Q: A histidine sits on a helix of the target, an SCO family protein from Burkholderiales, beside a hydrophobic patch bordered by charged residues. A 66-residue minibinder covers this site.

Target sequence: MPDLHLVRSDGSRTAFPQALDDGRPVALNFIYTSCTAICPVLSHSFAEFQRRLGPDRERVHMVSISIDPEQDTPRRLAEYAAHFEPGPQWEFYTGSAEASASLQRAFQAWFGGKMHHRPVTFLRAAPGQPWVRLEGFITPDELLVEYRRLVVPR

Starting binder sequence: DKEREKLKFFIKSLFNLFKWLLEKGKISEKTYKKMKKELEEYVKKNDDIEEVFDFFLKILKKYYKN

Folding the sequences together gives this model.
């Protein structure tokens, strides 16, 4: 995978996928801010997952990546994120069209354009470990089950 | 005030998902009207985001099997 740069919602530039490799498990989804149906429901699931983890939420690196970087400026992304009260462990990224396309291909999460976006969630236990792909509208409880299964050996 | 705006955004997003399912042909108009009515009646009596979201997901499981 080529080295990529993305932009956090606070405007800072970040190297990818290296930003994901801080030792914590990762929960990742793809969104865009003009999405009024699928993305808010996915983001509310992440918000409830965060809430149900309580203090343990700091043990997971939560990541939402925009698939519409031309419209999703860092400011628009921050405004979208504010609806969900994200903690410091939950980061929102935008970037260039090239970086976005590369990430969507790497995760096999391109569906023919943003109008065809489908609900998918990714979990990884640690750097170098495989990604677990979860299809559909996964509930916060289902996400918790899958997360705990992933981070507890055996 | 800000809490009221967050609640409005939250509730609207849930109804938007029901509409999206209809527009994509994943549920019938008859089913959409039932789902919408059930959520409308529930949110009149309950503004706890966690409870509303859990109820929304129960509606989704009851009427949408994929």
């Amino acid at each position: 995978m080529p080295d990529l740069h993305l932009v956090r919602s606070d405007g800072s530039r970040t190297a990818f996928p290296q930003a994901l490799d801080d030792g914590r498990p990762v929960a990742l989804n793809f969104i865009y801010t003009s999405c009024t149906a699928i993305c808010p429901v996915l983001s509310h699931s992440f918000a409830e997952f965060q809430r149900r983890l309580g203090p343990d939420r700091e043990r997971v690196h939560m990541v939402s990546i925009s698939i519409d970087p031309e419209q999703d400026t860092p400011r628009r992304l921050a405004e979208y994120a504010a609806h969900f009260e994200p903690g410091p462990q939950w980061e929102f990224y935008t970037g260039s069209a090239e970086a976005s396309a590369s990430l969507q291909r790497a995760f096999q999460a391109w569906f023919g354009g943003k109008m065809h976006h489908r609900p998918v969630t990714f979990l990884r236990a640690a750097p170098g470990q495989p990604w677990v792909r979860l299809e559909g509208f996964i509930t916060p409880d289902e996400l918790l089950v899958e997360y705990r299964r992933l981070v507890v050996p055996r | 005030d800000k809490e009221r705006e967050k609640l409005k955004f939250f509730i609207k997003s849930l109804f938007n998902l029901f509409k999206w399912l209809l527009e994509k042909g994943k549920i019938s108009e008859k089913t959409y009207k039932k789902m919408k009515k059930e959520l409308e009646e529930y949110v009149k009596k309950n503004d706890d985001i966690e409870e509303v979201f859990d109820f929304f997901l129960k509606i989704l499981k009851k009427y949408y099997k994929n």

How do they meet?

A: The binder's first helix runs past that histidine, the target's H44, and its neighbours A37, P40 and V41. The third helix reaches the target's E48, R51, R52 and T139. Every structure and outcome here comes from computation, with no affinity measured. Each mutant is compared with the baseline, the best design so far.

Q: The binder's F9 rests on the target's P40, H83 and F84, and its F56 on V41. What do F9->Y and F56->W do?

A: Together they are expected to reduce affinity sharply, and no reliable pose emerges. Both rings grow and gain a polar group, which may not fit, but either could be responsible.

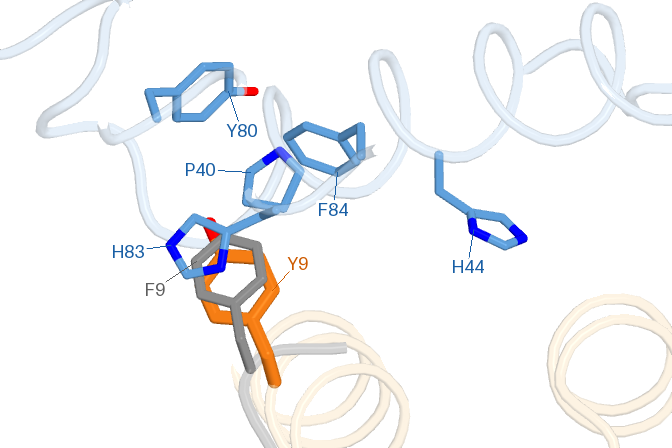
F9->Y near the target's P40, H83 and F84, with the old side chain gray, the new one orange and target residues blue. The close-ups each come from a single predicted structure, whose polar contacts are dashed; only those that persist from model to model count as bonds in the text.

Q: What about L17->V? This first-helix leucine lies against the target's A37, V41 and F137.

A: It is predicted to diminish binding greatly, leaving the binder's placement uncertain. Valine is shorter and branches near the backbone, so it probably cannot fill this hydrophobic patch as leucine does.

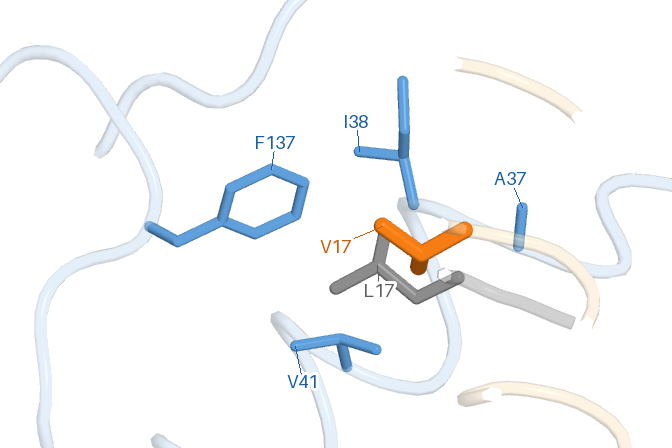
L17->V with the target's A37, I38, V41 and F137.

Q: On the third helix, L57 touches the target's T139 and P140. How does L57->I fare?

A: It is expected to reduce affinity. Isoleucine keeps T139 but loses P140, and the binder's F9 and W20 slip off the target's P40 and F137. Its early branch may sit awkwardly in the helix.

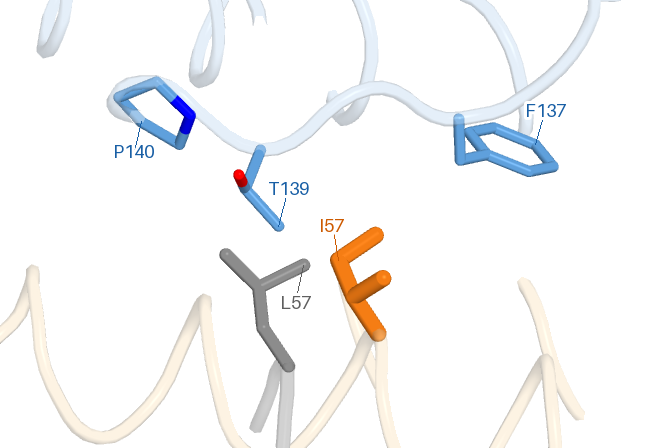
L57->I beside the target's F137, T139 and P140.

Q: K24 grazes the target's M115, while the terminal N66 has no lasting partner. What follows from K24->N with N66->Q?

A: The pair is predicted to boost binding and becomes the baseline. N24 makes no stable contact, Q66 just brushes the target's G136, and the binder's W20 leaves F137. These contacts explain little, and neither mutation can take the credit alone.

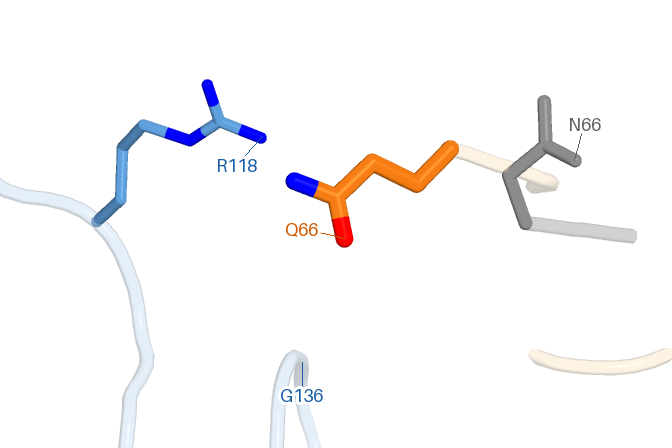
N66->Q near the target's R118 and G136.

Q: F53 spreads over the target's V41, H44, S45, E48 and P140, and D54 forms a salt bridge with R52. What of F53->L plus D54->K?

A: This mutant is expected to reduce affinity severely. L53 holds only P140, and K54 puts a positive charge beside R52. Lost packing and repulsion probably both contribute.

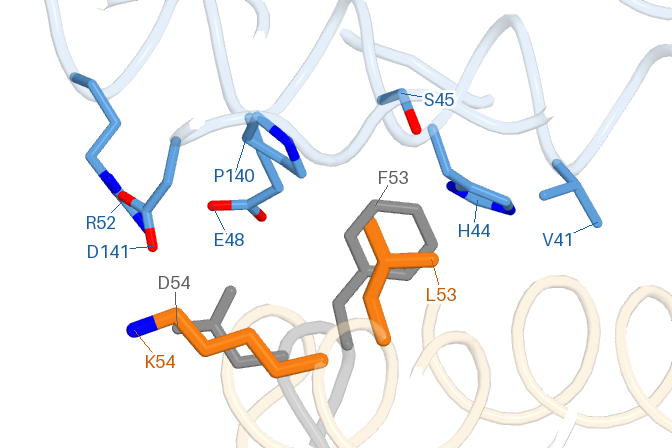
F53->L and D54->K facing the target's V41, H44, E48, R52 and P140.

Q: N16 hydrogen-bonds to the backbone of the target's T36 and touches A37, while L57 leans on T139. And N16->D with L57->K?

A: They are predicted to diminish binding substantially. D16 hardly reaches its old partners. K57 gains a salt bridge with the target's E142 and a hydrogen bond to the F137 backbone, but the binder shifts and L17 leaves V41. The new polar contacts apparently fail to compensate.

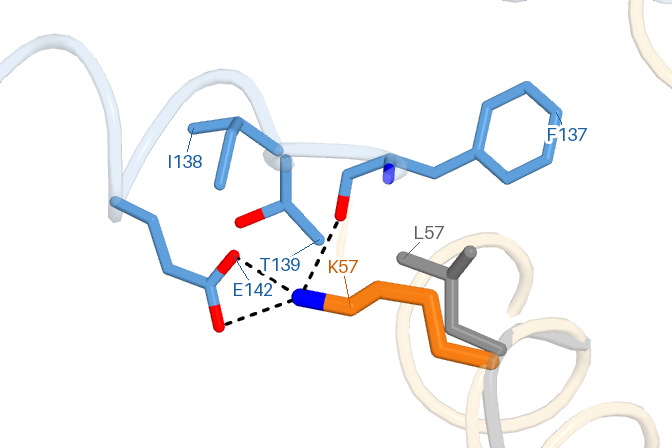
L57->K with the target's F137, T139 and E142, the old binder overlaid on the new pose.

Q: Suppose F56->Y comes with Q66->N. F56 sits on the target's V41, and Q66 skims G136.

A: That is expected to reduce affinity greatly, with no dependable structure to inspect. A hydroxyl may be unwelcome near V41, though the reversal at position 66 could matter too.

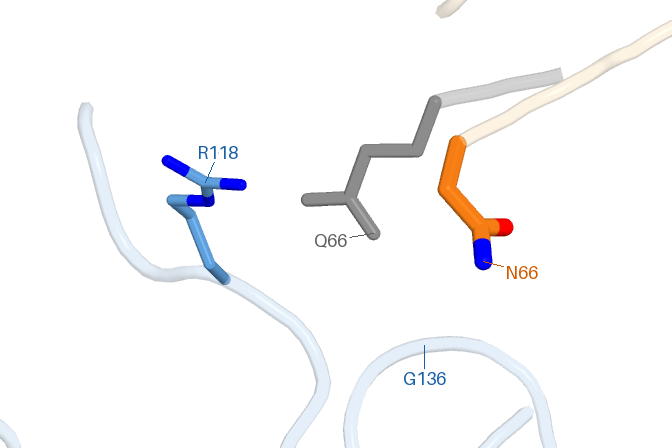
Q66->N near the target's R118 and G136, the mutant overlaid on the earlier pose.

Q: L17 now nestles among the target's A37, I38, V41 and F137, and D54 pairs with R52. What about L17->T and D54->E?

A: The combination is predicted to diminish binding. E54 keeps the salt bridge. T17 still touches F137 and hydrogen-bonds to the A37 backbone, but gives up I38 and V41. That lost coverage is the likelier cause.

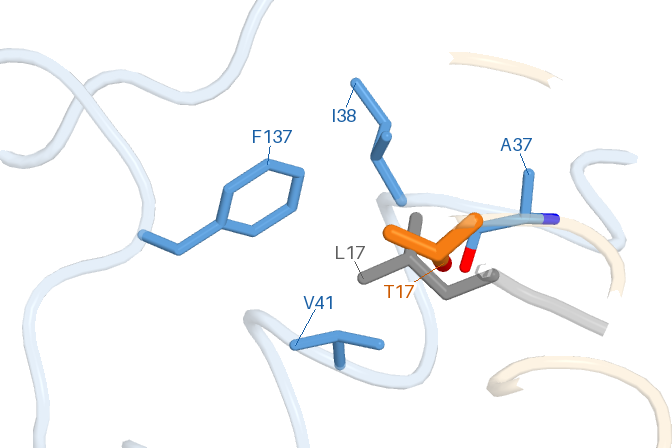
L17->T among the target's A37, I38, V41 and F137.

Q: From those same contacts, what do L17->V and D54->Y give?

A: They are expected to reduce affinity markedly. V17 also misses the target's I38 and V41, while Y54 trades the R52 salt bridge for packing on T139 and a hydrogen bond to D141. Valine's earlier showing suggests it could account for much of this.

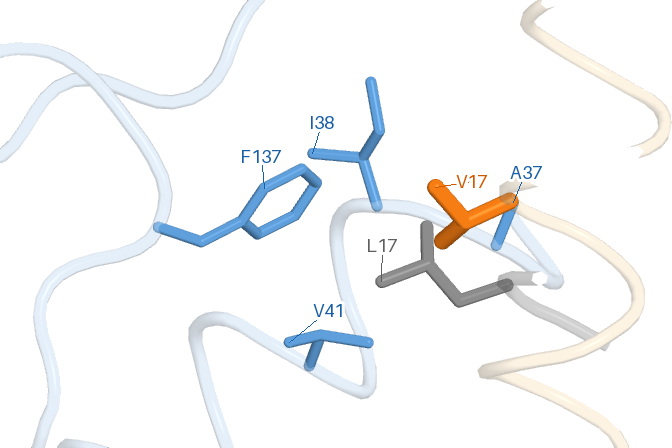
L17->V against the target's A37, I38, V41 and F137.

Q: The third helix's E50 forms salt bridges with the target's R51 and R52, and lies near E48. What does E50->S do?

A: It is expected to enhance affinity, so it joins the baseline. S50 hydrogen-bonds to E48 and R51, and the binder's S13 regains a hydrogen bond to H44. A small neutral hydroxyl can serve both acid and base, and relieving the repulsion from E48 plausibly outweighs the lost salt bridges.

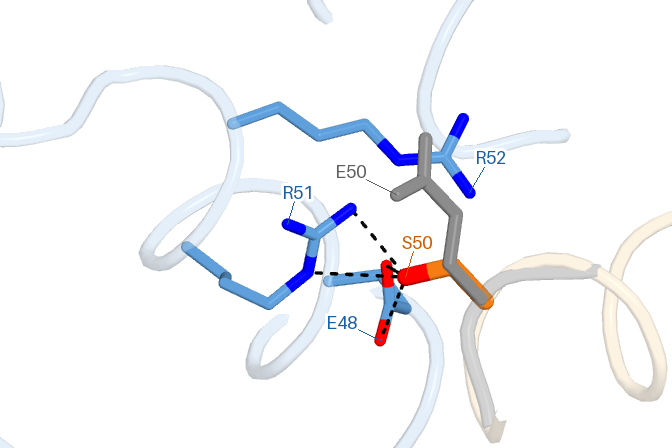
E50->S beside the target's E48, R51 and R52.

Q: F9 now contacts the target's H44, H83 and F84, and L60 on the third helix touches F137. How about F9->N with L60->F?

A: This pair is predicted to diminish binding heavily. F60 reaches both F137 and T139, but N9 finds no lasting partner. The binder moves, and its K6 loses a salt bridge with the target's E85. Removing the ring at position 9 probably unmoors that end, though the bulkier F60 may contribute.

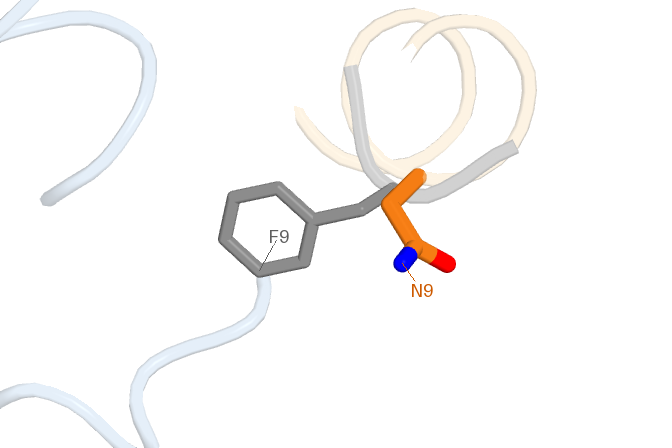
F9->N, with the old binder overlaid on the new pose.

Q: What if L17->V and F53->L come together? L17 covers the patch around the target's I38 and V41, and F53 spans V41, H44, S45, E48 and P140.

A: They are expected to reduce affinity steeply. V17 retains only A37 and F137, and L53 only E48 and P140. Both withdraw from V41, which likely loosens the middle of the interface.

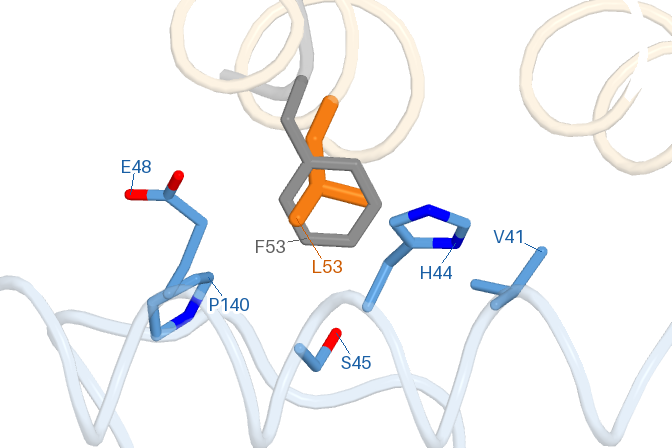
F53->L over the target's V41, H44, S45, E48 and P140.

Q: N16 hydrogen-bonds to the target's T36 backbone, and I49 only brushes E48. What comes of N16->H and I49->T?

A: Predicted binding is essentially unchanged, and the baseline stays. H16 grazes T36 and A37 without the hydrogen bond, and T49 remains in slight contact with E48. Both positions seem peripheral.

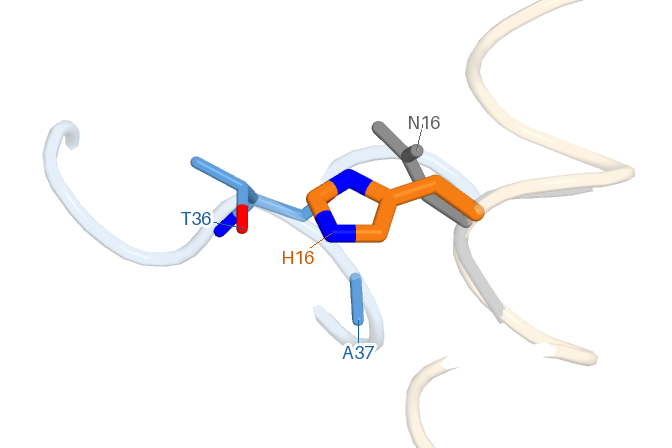
N16->H next to the target's T36 and A37.

Q: L60 rests on the target's F137. What about L60->K?

A: It is predicted to diminish binding greatly. Lysine scarcely meets the ring, and the binder's F9 and S13 lose their contacts with H44. A charged side chain probably suits this hydrophobic spot poorly.

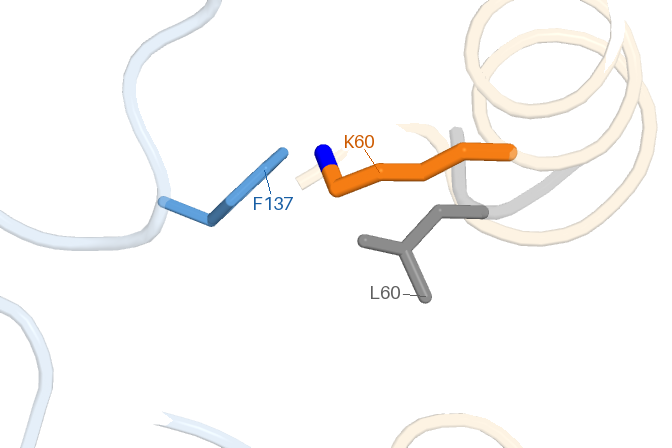
L60->K beside the target's F137.

Q: And L57->G, where leucine leans on the target's T139?

A: It is expected to leave affinity about the same, and is not kept. Glycine hardly touches T139, and the binder's F53 leaves V41, but its Y64 settles on the target's F137. Leucine's packing seems dispensable, so the isoleucine result more likely reflects an awkward shape than a missing contact.

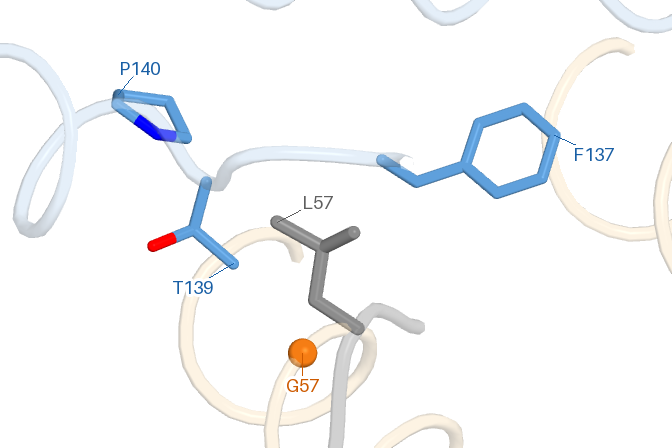
L57->G near the target's F137, T139 and P140.

Q: On the first helix, F10 lies against the target's H44 and S13 hydrogen-bonds to it. What do F10->L and S13->N bring?

A: They are predicted to boost binding, and both enter the baseline. L10 still touches H44. N13 keeps the hydrogen bond and adds packing against P40 and H44, although the binder's N16 lets go of the T36 backbone. The larger amide may fill this space better, but the leucine could share the credit.

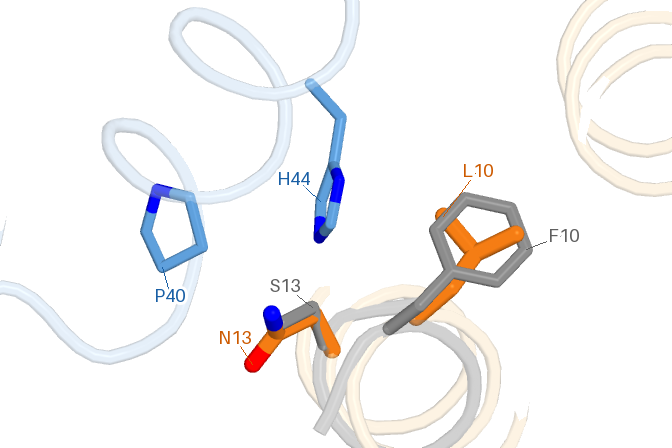
F10->L and S13->N around the target's P40 and H44.

Q: N13 has those contacts with P40 and H44, while N24 has no regular partner. What about N13->A with N24->Q?

A: This mutant is expected to reduce affinity. A13 keeps only P40, the binder's F9 also leaves H44, and Q24 stays unengaged. The lost grip on the histidine is the probable cause.

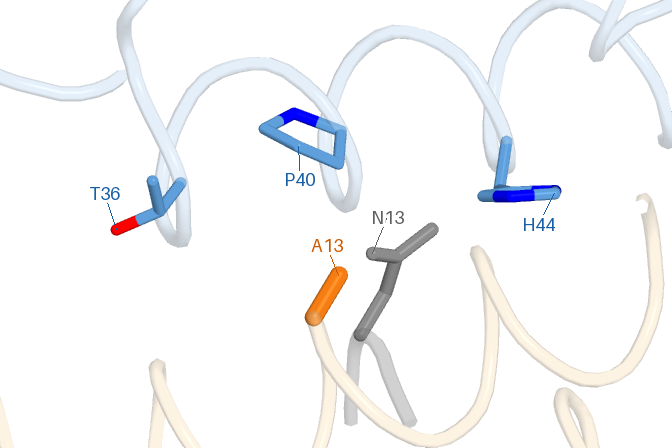
N13->A with the target's T36, P40 and H44.

Q: F53 covers the target's V41, H44, S45 and P140. Q66 now lies against G136 and F137, hydrogen-bonding to the F137 backbone. What of F53->S and Q66->L?

A: They are predicted to diminish binding drastically. S53 merely skims E48, and L66 touches the target's P119 and F137 without the hydrogen bond. Losing the broad ring likely matters most, though it is never changed alone.

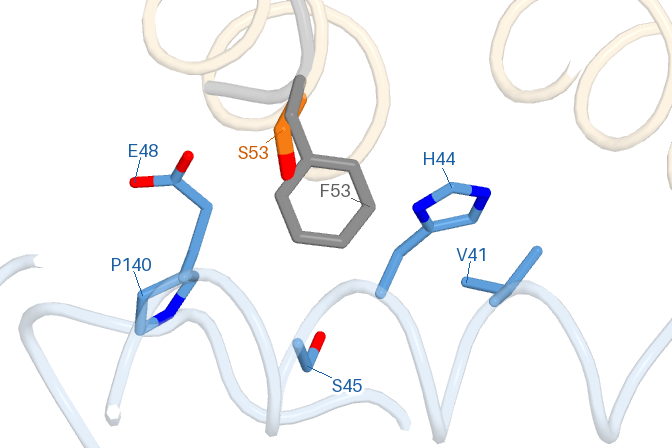
F53->S facing the target's V41, H44, S45, E48 and P140.

Q: How does L60->K fare on this baseline, where leucine still meets the target's F137?

A: Again it is expected to reduce affinity sharply. Lysine does lie against F137 this time, but the binder's L17 loses that ring, Q66 loses its hydrogen bond, and K61 parts from the target's E142. The charge seems to unsettle its neighbours.

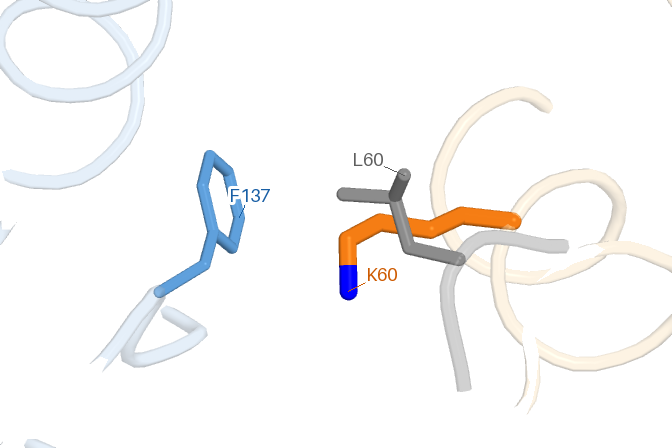
L60->K with the target's F137.

Q: Which design comes out best overall?

A: The one carrying F10->L, S13->N, K24->N, E50->S and N66->Q. Together these are expected to enhance affinity greatly over the start, and the modelled interface is confident.

Final binder sequence: DKEREKLKFLIKNLFNLFKWLLENGKISEKTYKKMKKELEEYVKKNDDISEVFDFFLKILKKYYKQ

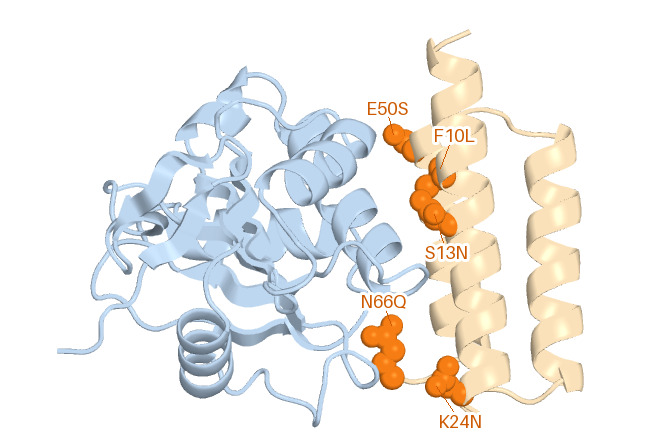
The final complex, with the target pale blue, the binder pale orange and side chains that differ from the start as orange spheres.

Q: What does this target want from a binder?

A: The predictions favor a well-filled hydrophobic centre. That means leucine at binder position 17 for the target's A37, I38, V41 and F137, and an uncharged, hydrophobic side chain such as leucine at 60 for F137. They also favor keeping phenylalanines at 9, against H44, H83 and F84, at 53, across V41, H44, S45 and P140, and at 56, on V41, although the evidence for these comes from paired mutations.

Around that centre, they favor asparagine at 13 with leucine at 10 for the target's H44, and a small neutral hydrogen-bonder at 50 for E48 and R51. The best design also keeps an acid at 54 for R52, lysines at 6 and 61 for E85 and E142, and glutamine at 66 for the F137 backbone. Positions 16 and 49 appear more forgiving, and 57 tolerates glycine but takes isoleucine poorly.

The predictions disfavor shorter side chains at 17 or 53, lysine at 60, and probably a positive charge facing the target's R52. In these models, a new salt bridge or hydrogen bond does not make up for lost packing around V41.